Client: What is the target, and where does the binder sit on it?

Consultant: It is a BON domain-containing protein from Cyanobacteriota. The binder, a helical minibinder of 71 residues, covers a patch of strands, their neighbouring loops and a helix near the target's N-terminus.

Client: Here is the target sequence: MGWLQRLFGMEKPQNAEVNPTPQSIAQTPSTNAAPTATQSIPPERLGLSGEYDQSGLAKRVALAFDEDPQLDDVNTLWVAQTGSTVVLKGKVPSQEILNKMISVARSVNGTTDVDTNQATIG

And the starting design: SSKKEELIEAFKKYAKRKGLPPEFIKKVEKLSEESLKILADAALAEEQGKEDIALEELQRAVDIFLEAEES

A model of the two together, with the target as the first chain:
């Protein structure tokens, strides 16, 4: 059971990536070589497979947490987004874990800030 | 406390406006005041367009916090 399932009720898509390449304007899996129109997807709205996703940044951060051995069993937090700001809400096991979550969230393409005002150590 | 009851009432009004089921309200009433504050602020932010939260995600957050409090 991972972050994607807890937060969004989804299983990891087969082609999910933390920092995927944007898809063309159609969600076609076709071999279109260079769909320049995908440059219109804001980085924070880029989904797990490169599609437009309103919660794309939050989902990609959740995937990044699932891929981190120190973070994949943390289950007391809710992750949301405000535009390109990742928002951590809830209780964090330790300051060390919080620092790691901030670092990982900042490493996800599209994150401009991490808001921890509603995260408490407990 | 009156603060917790205020938060619960705000959530009930929000739930009615969004068409959330009565089961959701019962879960919200079980939360600690700290968790209620987080979730009520999230509901307000969603209505004001300040946070990008789907209703299903908010419902899952209630479950997450309830499980965290039961451990």
């Amino acid at each position: 059971m991972g972050w994607l399932q807890r937060l969004f009720g989804m299983e990891k898509p087969q082609n999910a990536e933390v920092n995927p390449t944007p898809q063309s304007i159609a969600q076609t899996p076709s071999t279109n070589a260079a769909p320049t129109a995908t440059q219109s997807i804001p980085p924070e709205r880029l989904g797990l497979s490169g599609e437009y996703d309103q919660s794309g940044l939050a989902k990609r951060v959740a995937l990044a947490f699932d891929e981190d051995p120190q973070l994949d069993d943390v289950n007391t937090l809710w992750v949301a987004q405000t535009g390109s700001t990742v928002v951590l809400k809830g209780k964090v096991p330790s300051q060390e874990i919080l620092n790691k979550m901030i670092s990982v969230a900042r490493s996800v393409n599209g994150t401009t800030d991490v808001d921890t005002n509603q995260a408490t150590i407990g | 406390s009156s603060k917790k009851e205020e938060l619960i009432e705000a959530f009930k009004k929000y739930a009615k406006r969004k068409g959330l089921p009565p089961e959701f309200i019962k879960k919200v009433e079980k939360l600690s005041e700290e968790s209620l504050k987080i979730l009520a602020d999230a509901a307000l932010a969603e209505e004001q367009g300040k946070e990008d939260i789907a209703l299903e995600e908010l419902q899952r957050a209630v479950d997450i916090f309830l499980e965290a409090e039961e451990s």

How are the candidates judged?

Consultant: Each is compared with the running best, initially the starting design. All structures and outcomes come from computer predictions of the interface, with nothing measured in a lab.

Client: What does E51G+D52I+E57A do to the interaction?

Consultant: In the binder's loop, Glu51 forms a salt bridge with target Lys89, while Asp52 pairs with target Arg45 and hydrogen-bonds to Gln54, Gln81 and Gly83. Binder Glu57, in helix 4, meets target Phe8 and Ser55. The predicted interaction loosens greatly, leaving no reliable pose. Lost polar contacts are a likely cause, but no single replacement can be blamed.

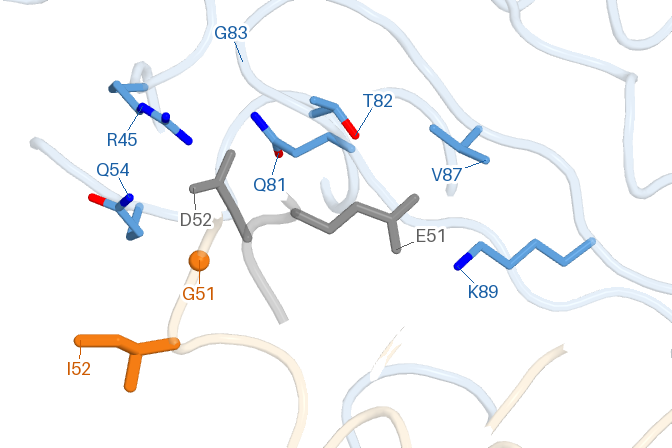
D52I and E51G laid onto the earlier pose, with old side chains gray, new ones orange and target residues, including Arg45 and Lys89, blue. In every panel, a dashed line is a polar contact in that particular model; the text follows the consensus of the predictions, so the two can differ.

Client: Is E51Q alone, at the salt bridge to target Lys89, favourable or unfavourable?

Consultant: Unfavourable for predicted binding, and the binder's placement becomes uncertain. Glutamine keeps glutamate's length but is neutral, which suggests that the charge matters.

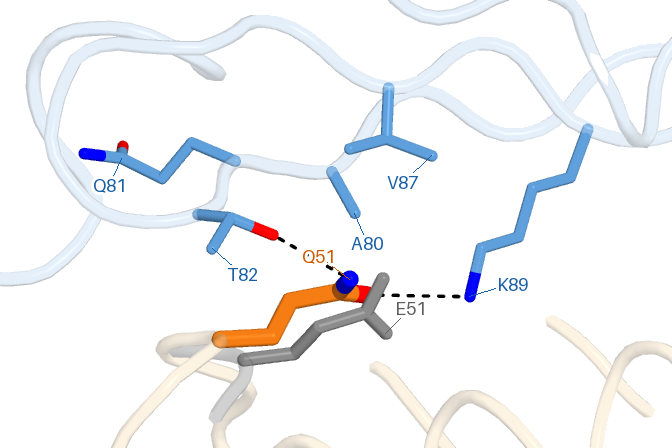
E51Q with target Thr82, Val87 and Lys89.

Client: E51G removes that same side chain entirely. Gain, loss or neutral?

Consultant: A large predicted loss, with no dependable pose. Glycine gives up reach as well as charge and makes the loop more flexible, perhaps explaining why it fares worse than glutamine.

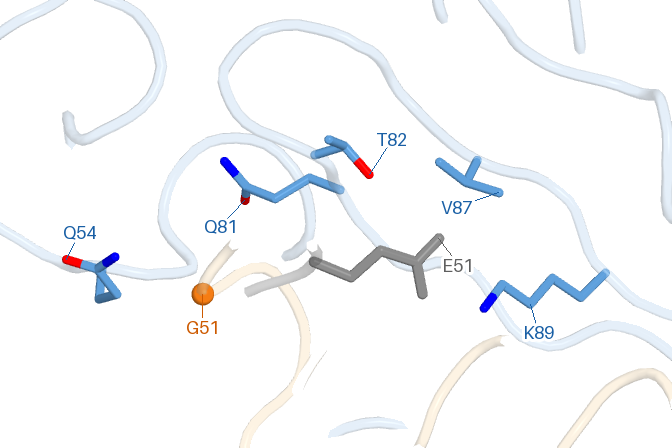
E51G laid onto the earlier pose, near target Thr82 and Lys89.

Client: Binder Ile38, in helix 3, rests against target Lys89. What does I38H do?

Consultant: It sharply loosens the modelled interaction, and new contacts cannot be trusted. A polar ring may be a poor substitute for isoleucine against the hydrocarbon stem of that lysine.

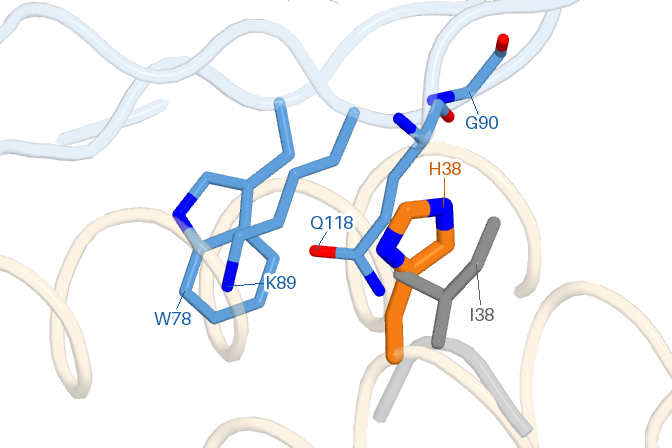
I38H laid onto the earlier pose, near target Trp78 and Lys89.

Client: Is E34S+K50L+D52S favourable?

Consultant: Binder Glu34, in helix 3, hydrogen-bonds to target Thr120, and loop residue Lys50 has a backbone hydrogen bond with target Thr82. Binder Asp52 holds the polar network around target Arg45. The prediction is strongly unfavourable, with no settled pose. Serines may be too short to keep the acids' contacts, though the effects cannot be separated.

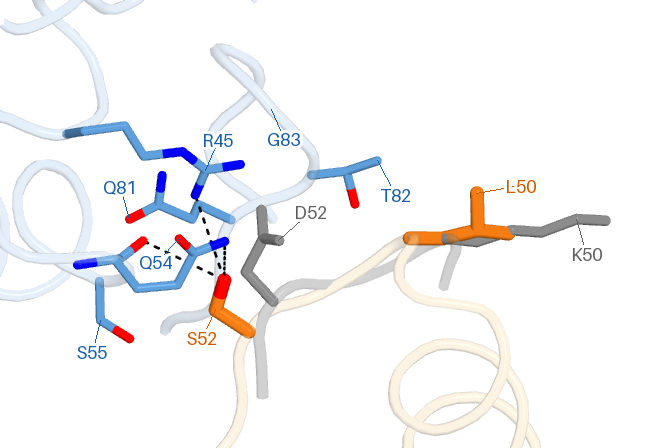
D52S and K50L with target Arg45, Gln54 and Thr82.

Client: How would you label E34Y+E51N+D52R, which replaces the acids touching target Thr120, Lys89 and Arg45?

Consultant: A large loss in computed binding, without a trustworthy pose. Arginine at binder position 52 could repel target Arg45, but the other replacements may contribute as much.

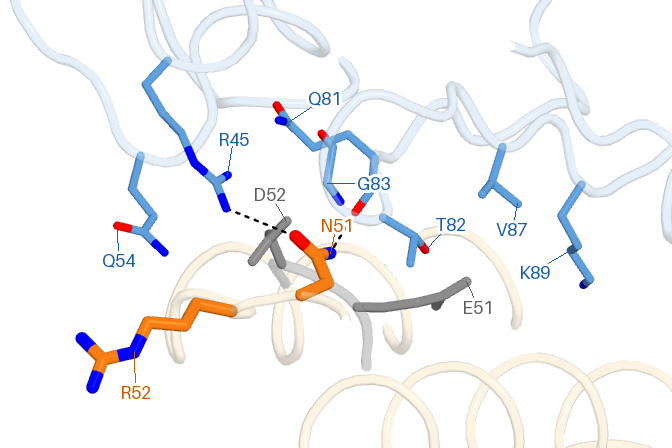
D52R and E51N with target Arg45, Gln81 and Lys89.

Client: E34K+D52N+A68V changes binder Glu34 and Asp52 again, plus Ala68 in helix 4, which lies against target Thr76. What happens?

Consultant: The interaction is predicted to loosen greatly, and no clear pose emerges. Losing negative charge beside a site bearing lysine and arginine is a plausible cause, as is crowding by valine.

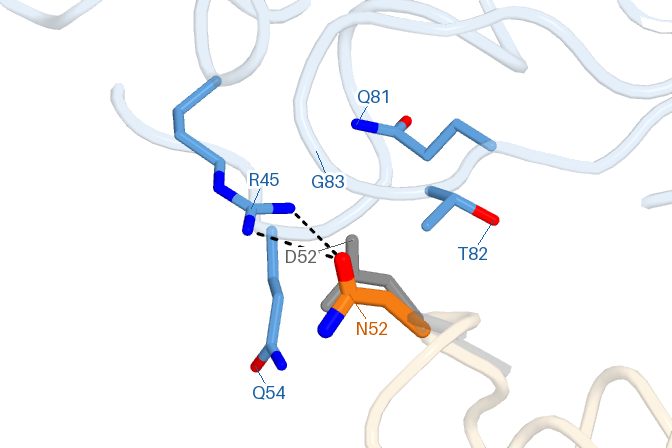
D52N with target Arg45, Gln54 and Gln81.

Client: Is I38R favourable, where the binder's isoleucine leans on target Lys89?

Consultant: It is predicted to be unfavourable, though less so than histidine, and the pose is uncertain. Arginine's flexible stem might preserve some nonpolar packing, while its positive tip would suit the neighbouring lysine poorly.

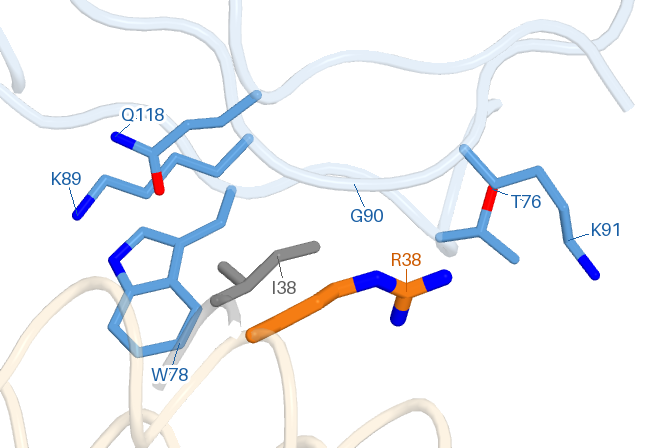
I38R with target Trp78, Lys89 and Lys91.

Client: Binder Phe11, in helix 1, has no lasting contact with the target. Is F11L a gain, a loss or neutral?

Consultant: A predicted gain, so F11L is carried forward as the running best. Leu11 makes no steady contact either. Elsewhere, binder Asp41 gains a hydrogen bond to target Gln118, and binder Leu39 leaves target Trp78. The smaller side chain may let the helices settle differently, but the contacts offer no direct explanation.

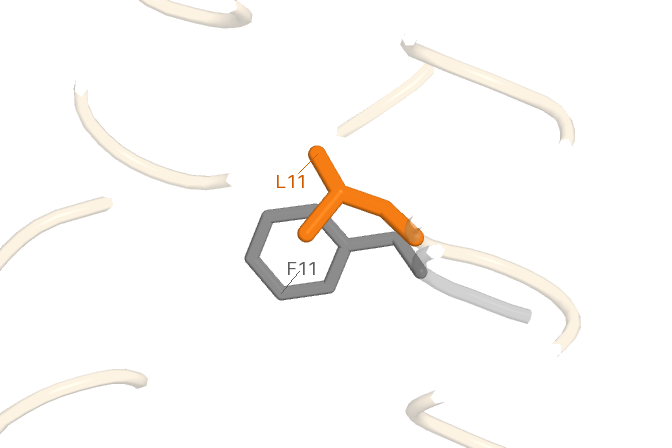
F11L, with no target residue close enough to be drawn.

Client: On that background, binder Glu51 still pairs with target Lys89. What does E51T do?

Consultant: It greatly loosens the computed interaction, leaving the placement unresolved. Threonine is short and neutral. Taken with glutamine and glycine, it suggests that both charge and reach count here.

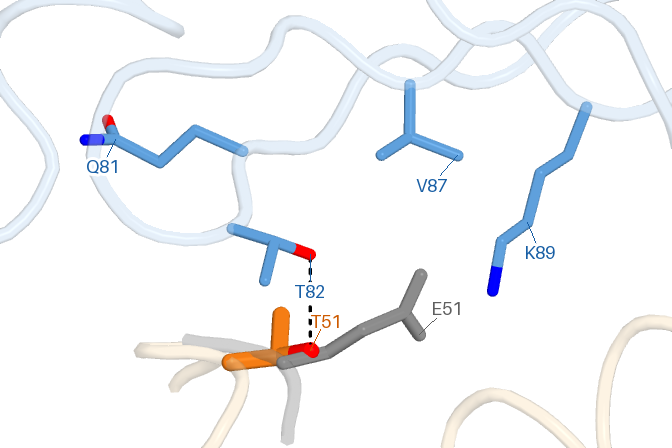
E51T with target Thr82, Val87 and Lys89.

Client: Is K37L+A42Y+R60Q favourable or unfavourable?

Consultant: In binder helix 3, Lys37 grazes target Gln118 and Ala42 sits against target Trp78. In helix 4, Arg60 lies across target Leu7, Phe8 and Gly9. The candidate is predicted to be strongly unfavourable and has no reliable pose. Tyrosine may not fit in alanine's space, although nothing isolates that replacement.

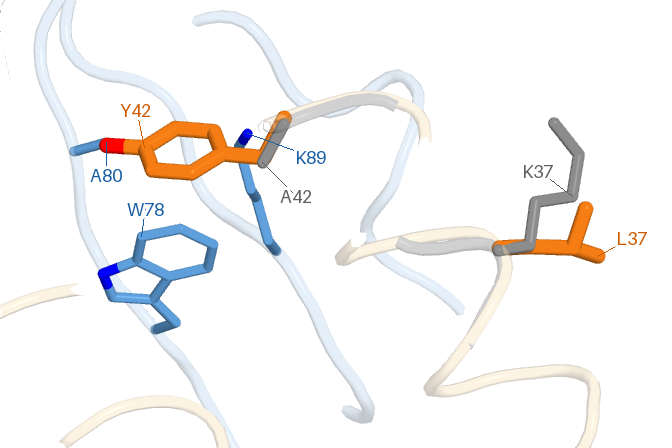
A42Y and K37L laid onto the earlier pose, near target Trp78, Ala80 and Lys89.

Client: E46D+A54P+E70A alters binder helix 3, the loop and helix 4, at positions without steady target contacts. Which label applies?

Consultant: Gain, by prediction, and all three join F11L in the running best. Pro54 brushes target Ser55, while Asp46 and Ala70 make no steady contact. Binder Ile38 now also meets target Trp78 and Gln118, and binder Glu51 meets target Thr82. Binder Asp52 loses its salt bridge to target Arg45 and its contacts with Gln81. Proline may stiffen the loop helpfully, but the credit belongs to the set.

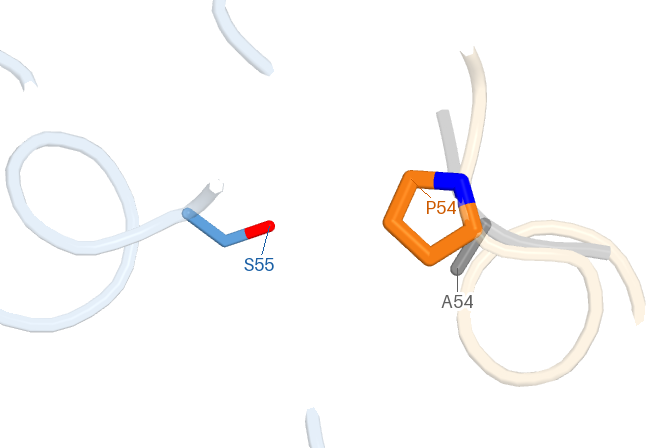
A54P with target Ser55.

Client: Binder Leu55, at the start of helix 4, has no persistent target contact. What does L55P do?

Consultant: It loosens the predicted interaction severely, with no dependable pose. Proline restricts the backbone, and a second one directly after Pro54 may distort the entry to the helix or remove internal packing.

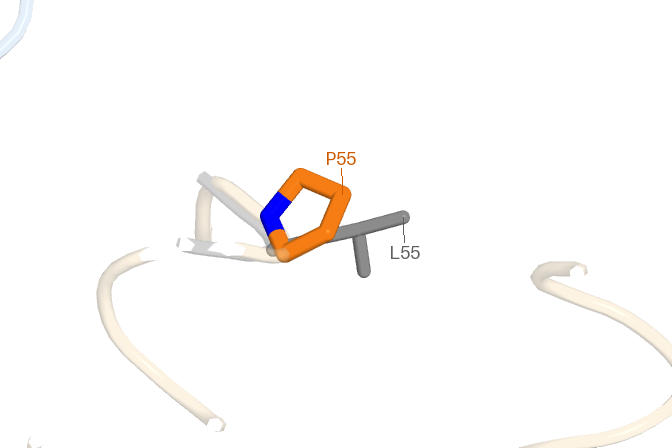
L55P laid onto the earlier pose, with no target residue close enough to be drawn.

Client: Is E51A+I53A+F65Y favourable?

Consultant: In the binder's loop, Glu51 lies against target Thr82 and Ile53 skims target Trp78. Phe65, in helix 4, presses on target Trp78 and Lys89. The prediction is strongly unfavourable, and new contacts are unclear. Trimming the loop side chains could cost packing, and tyrosine's hydroxyl could be awkward to bury.

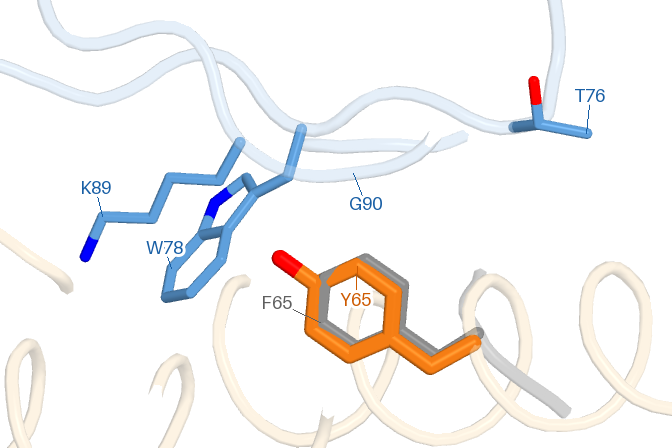
F65Y with target Trp78, Lys89 and Gly90.

Client: Binder Ile64, in helix 4, nestles among target Arg6, Leu7, Thr76 and Leu77. Is I64Y a gain, a loss or neutral?

Consultant: A large predicted loss. Tyr64 keeps those neighbours, adds target Asn75 and Trp78, and hydrogen-bonds to the backbone of Asn75, Thr76 and Leu77. Binder Asp52 even recovers its links to target Arg45 and Gln81. However, binder Ile38, Glu51 and Phe65 lose their packing against target Gln118, Thr82 and Lys89, respectively. The bulky ring may shift the whole binder, so richer local contacts need not mean a better fit.

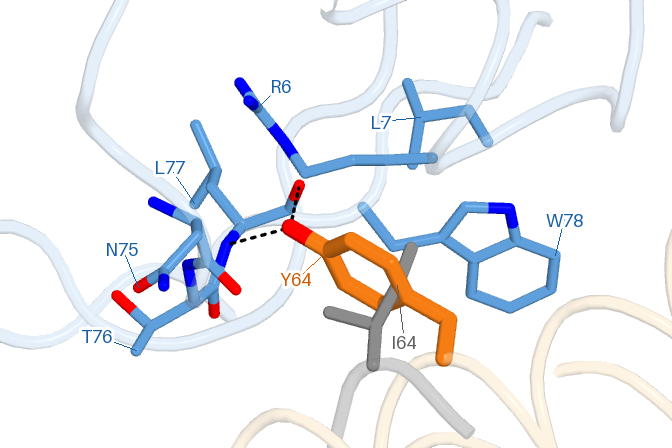
I64Y with target Arg6, Leu7, Asn75, Thr76, Leu77 and Trp78.

Client: What does I38V+D41A+R60G do to the interaction?

Consultant: Binder Ile38 touches target Trp78, Lys89 and Gln118, binder Asp41 hydrogen-bonds to that glutamine, and binder Arg60 covers target Leu7 through Gly9. The modelled interaction becomes far looser, with no settled pose. Every replacement shrinks a contacting side chain, and glycine can weaken a helix, so several causes are plausible.

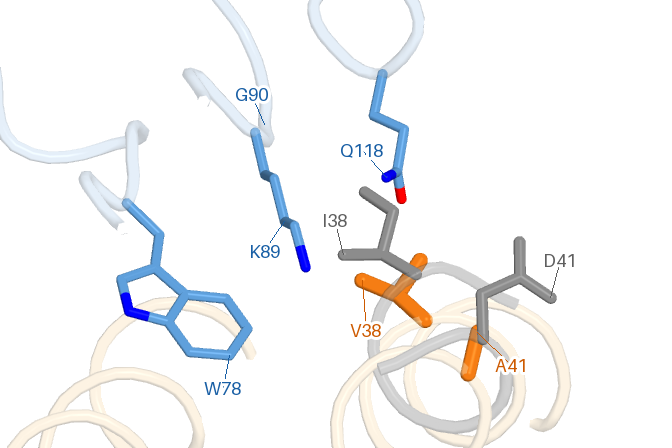
I38V and D41A with target Trp78, Lys89 and Gln118.

Client: F65I replaces the binder's ring against target Trp78 and Lys89. Favourable or unfavourable?

Consultant: Strongly unfavourable for expected binding, with the placement in doubt. Isoleucine is also hydrophobic, so phenylalanine's size and flat aromatic face probably matter.

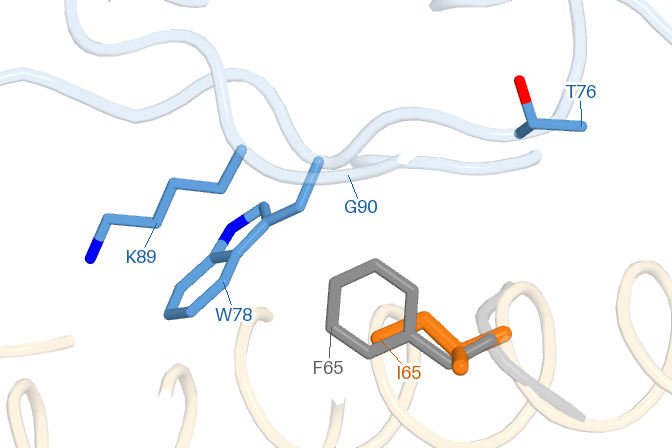
F65I laid onto the earlier pose, near target Trp78 and Lys89.

Client: How would you label I38M+D52L+E57D?

Consultant: Binder Ile38 sits against target Trp78, Lys89 and Gln118. Binder Asp52 has a backbone hydrogen bond with target Gln54, and binder Glu57 meets target Phe8 and hydrogen-bonds to Ser55. This is a large predicted loss, without a trustworthy pose. Altered shape, a greasier loop or a shorter acid could each contribute.

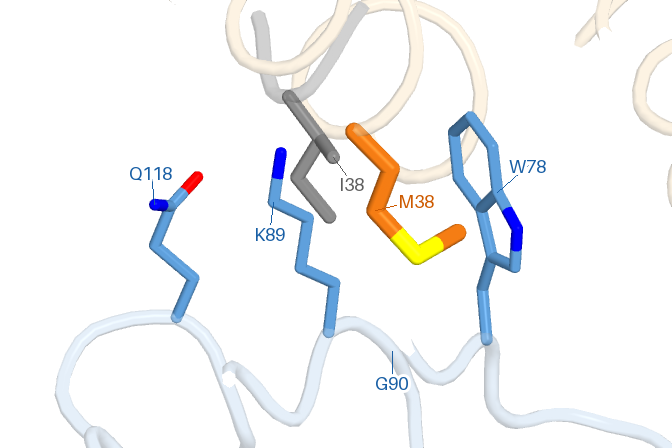
I38M with target Trp78, Lys89 and Gln118.

Client: Which design is best overall?

Consultant: The one carrying F11L+E46D+A54P+E70A, which has a confidently modelled interface and is predicted to be far better than the start. Its sequence is: SSKKEELIEALKKYAKRKGLPPEFIKKVEKLSEESLKILADAALADEQGKEDIPLEELQRAVDIFLEAEAS

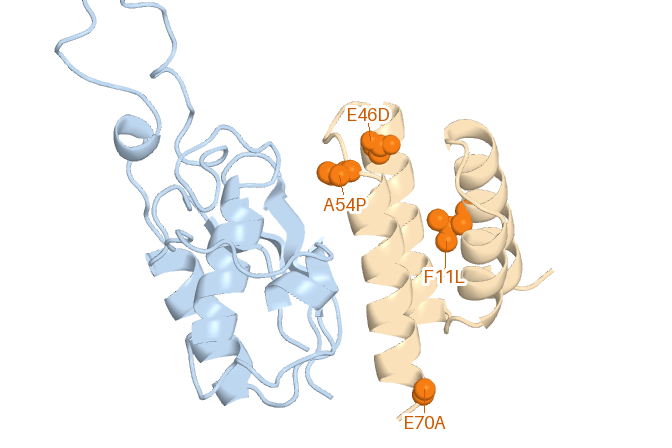
The final complex, with the target pale blue, the binder pale orange and side chains that differ from the start as orange spheres.

Client: So what does this target want from a binder?

Consultant: The predictions favour snug nonpolar packing around target Trp78, supplied by binder Ile38, Ala42, Leu58, Ala61 and Phe65. Single replacements support isoleucine over histidine or arginine at 38, and phenylalanine over isoleucine at 65. Nearby, binder Ile64 and Ala68 meet target Thr76, with isoleucine preferred to bulky tyrosine at 64.

Around that centre they favour polar side chains, most clearly a long acid at binder position 51. Binder Glu34 reaches target Lys91 and Thr120, while binder Asp41 and Asp52 meet target Gln118 and Gln54, respectively. Binder Glu57 and Arg60 cover the region around target Phe8. Apart from Glu51, these polar residues are changed only in combinations, so their individual importance is less certain.

The improvements come from positions that previously had no steady target contact, possibly by adjusting how the interface is presented. The predictions therefore favour keeping the contacting residues and exploring the scaffold around them, while avoiding proline at binder position 55, removal of the loop's acids, and bulkier or charged side chains in the nonpolar patch.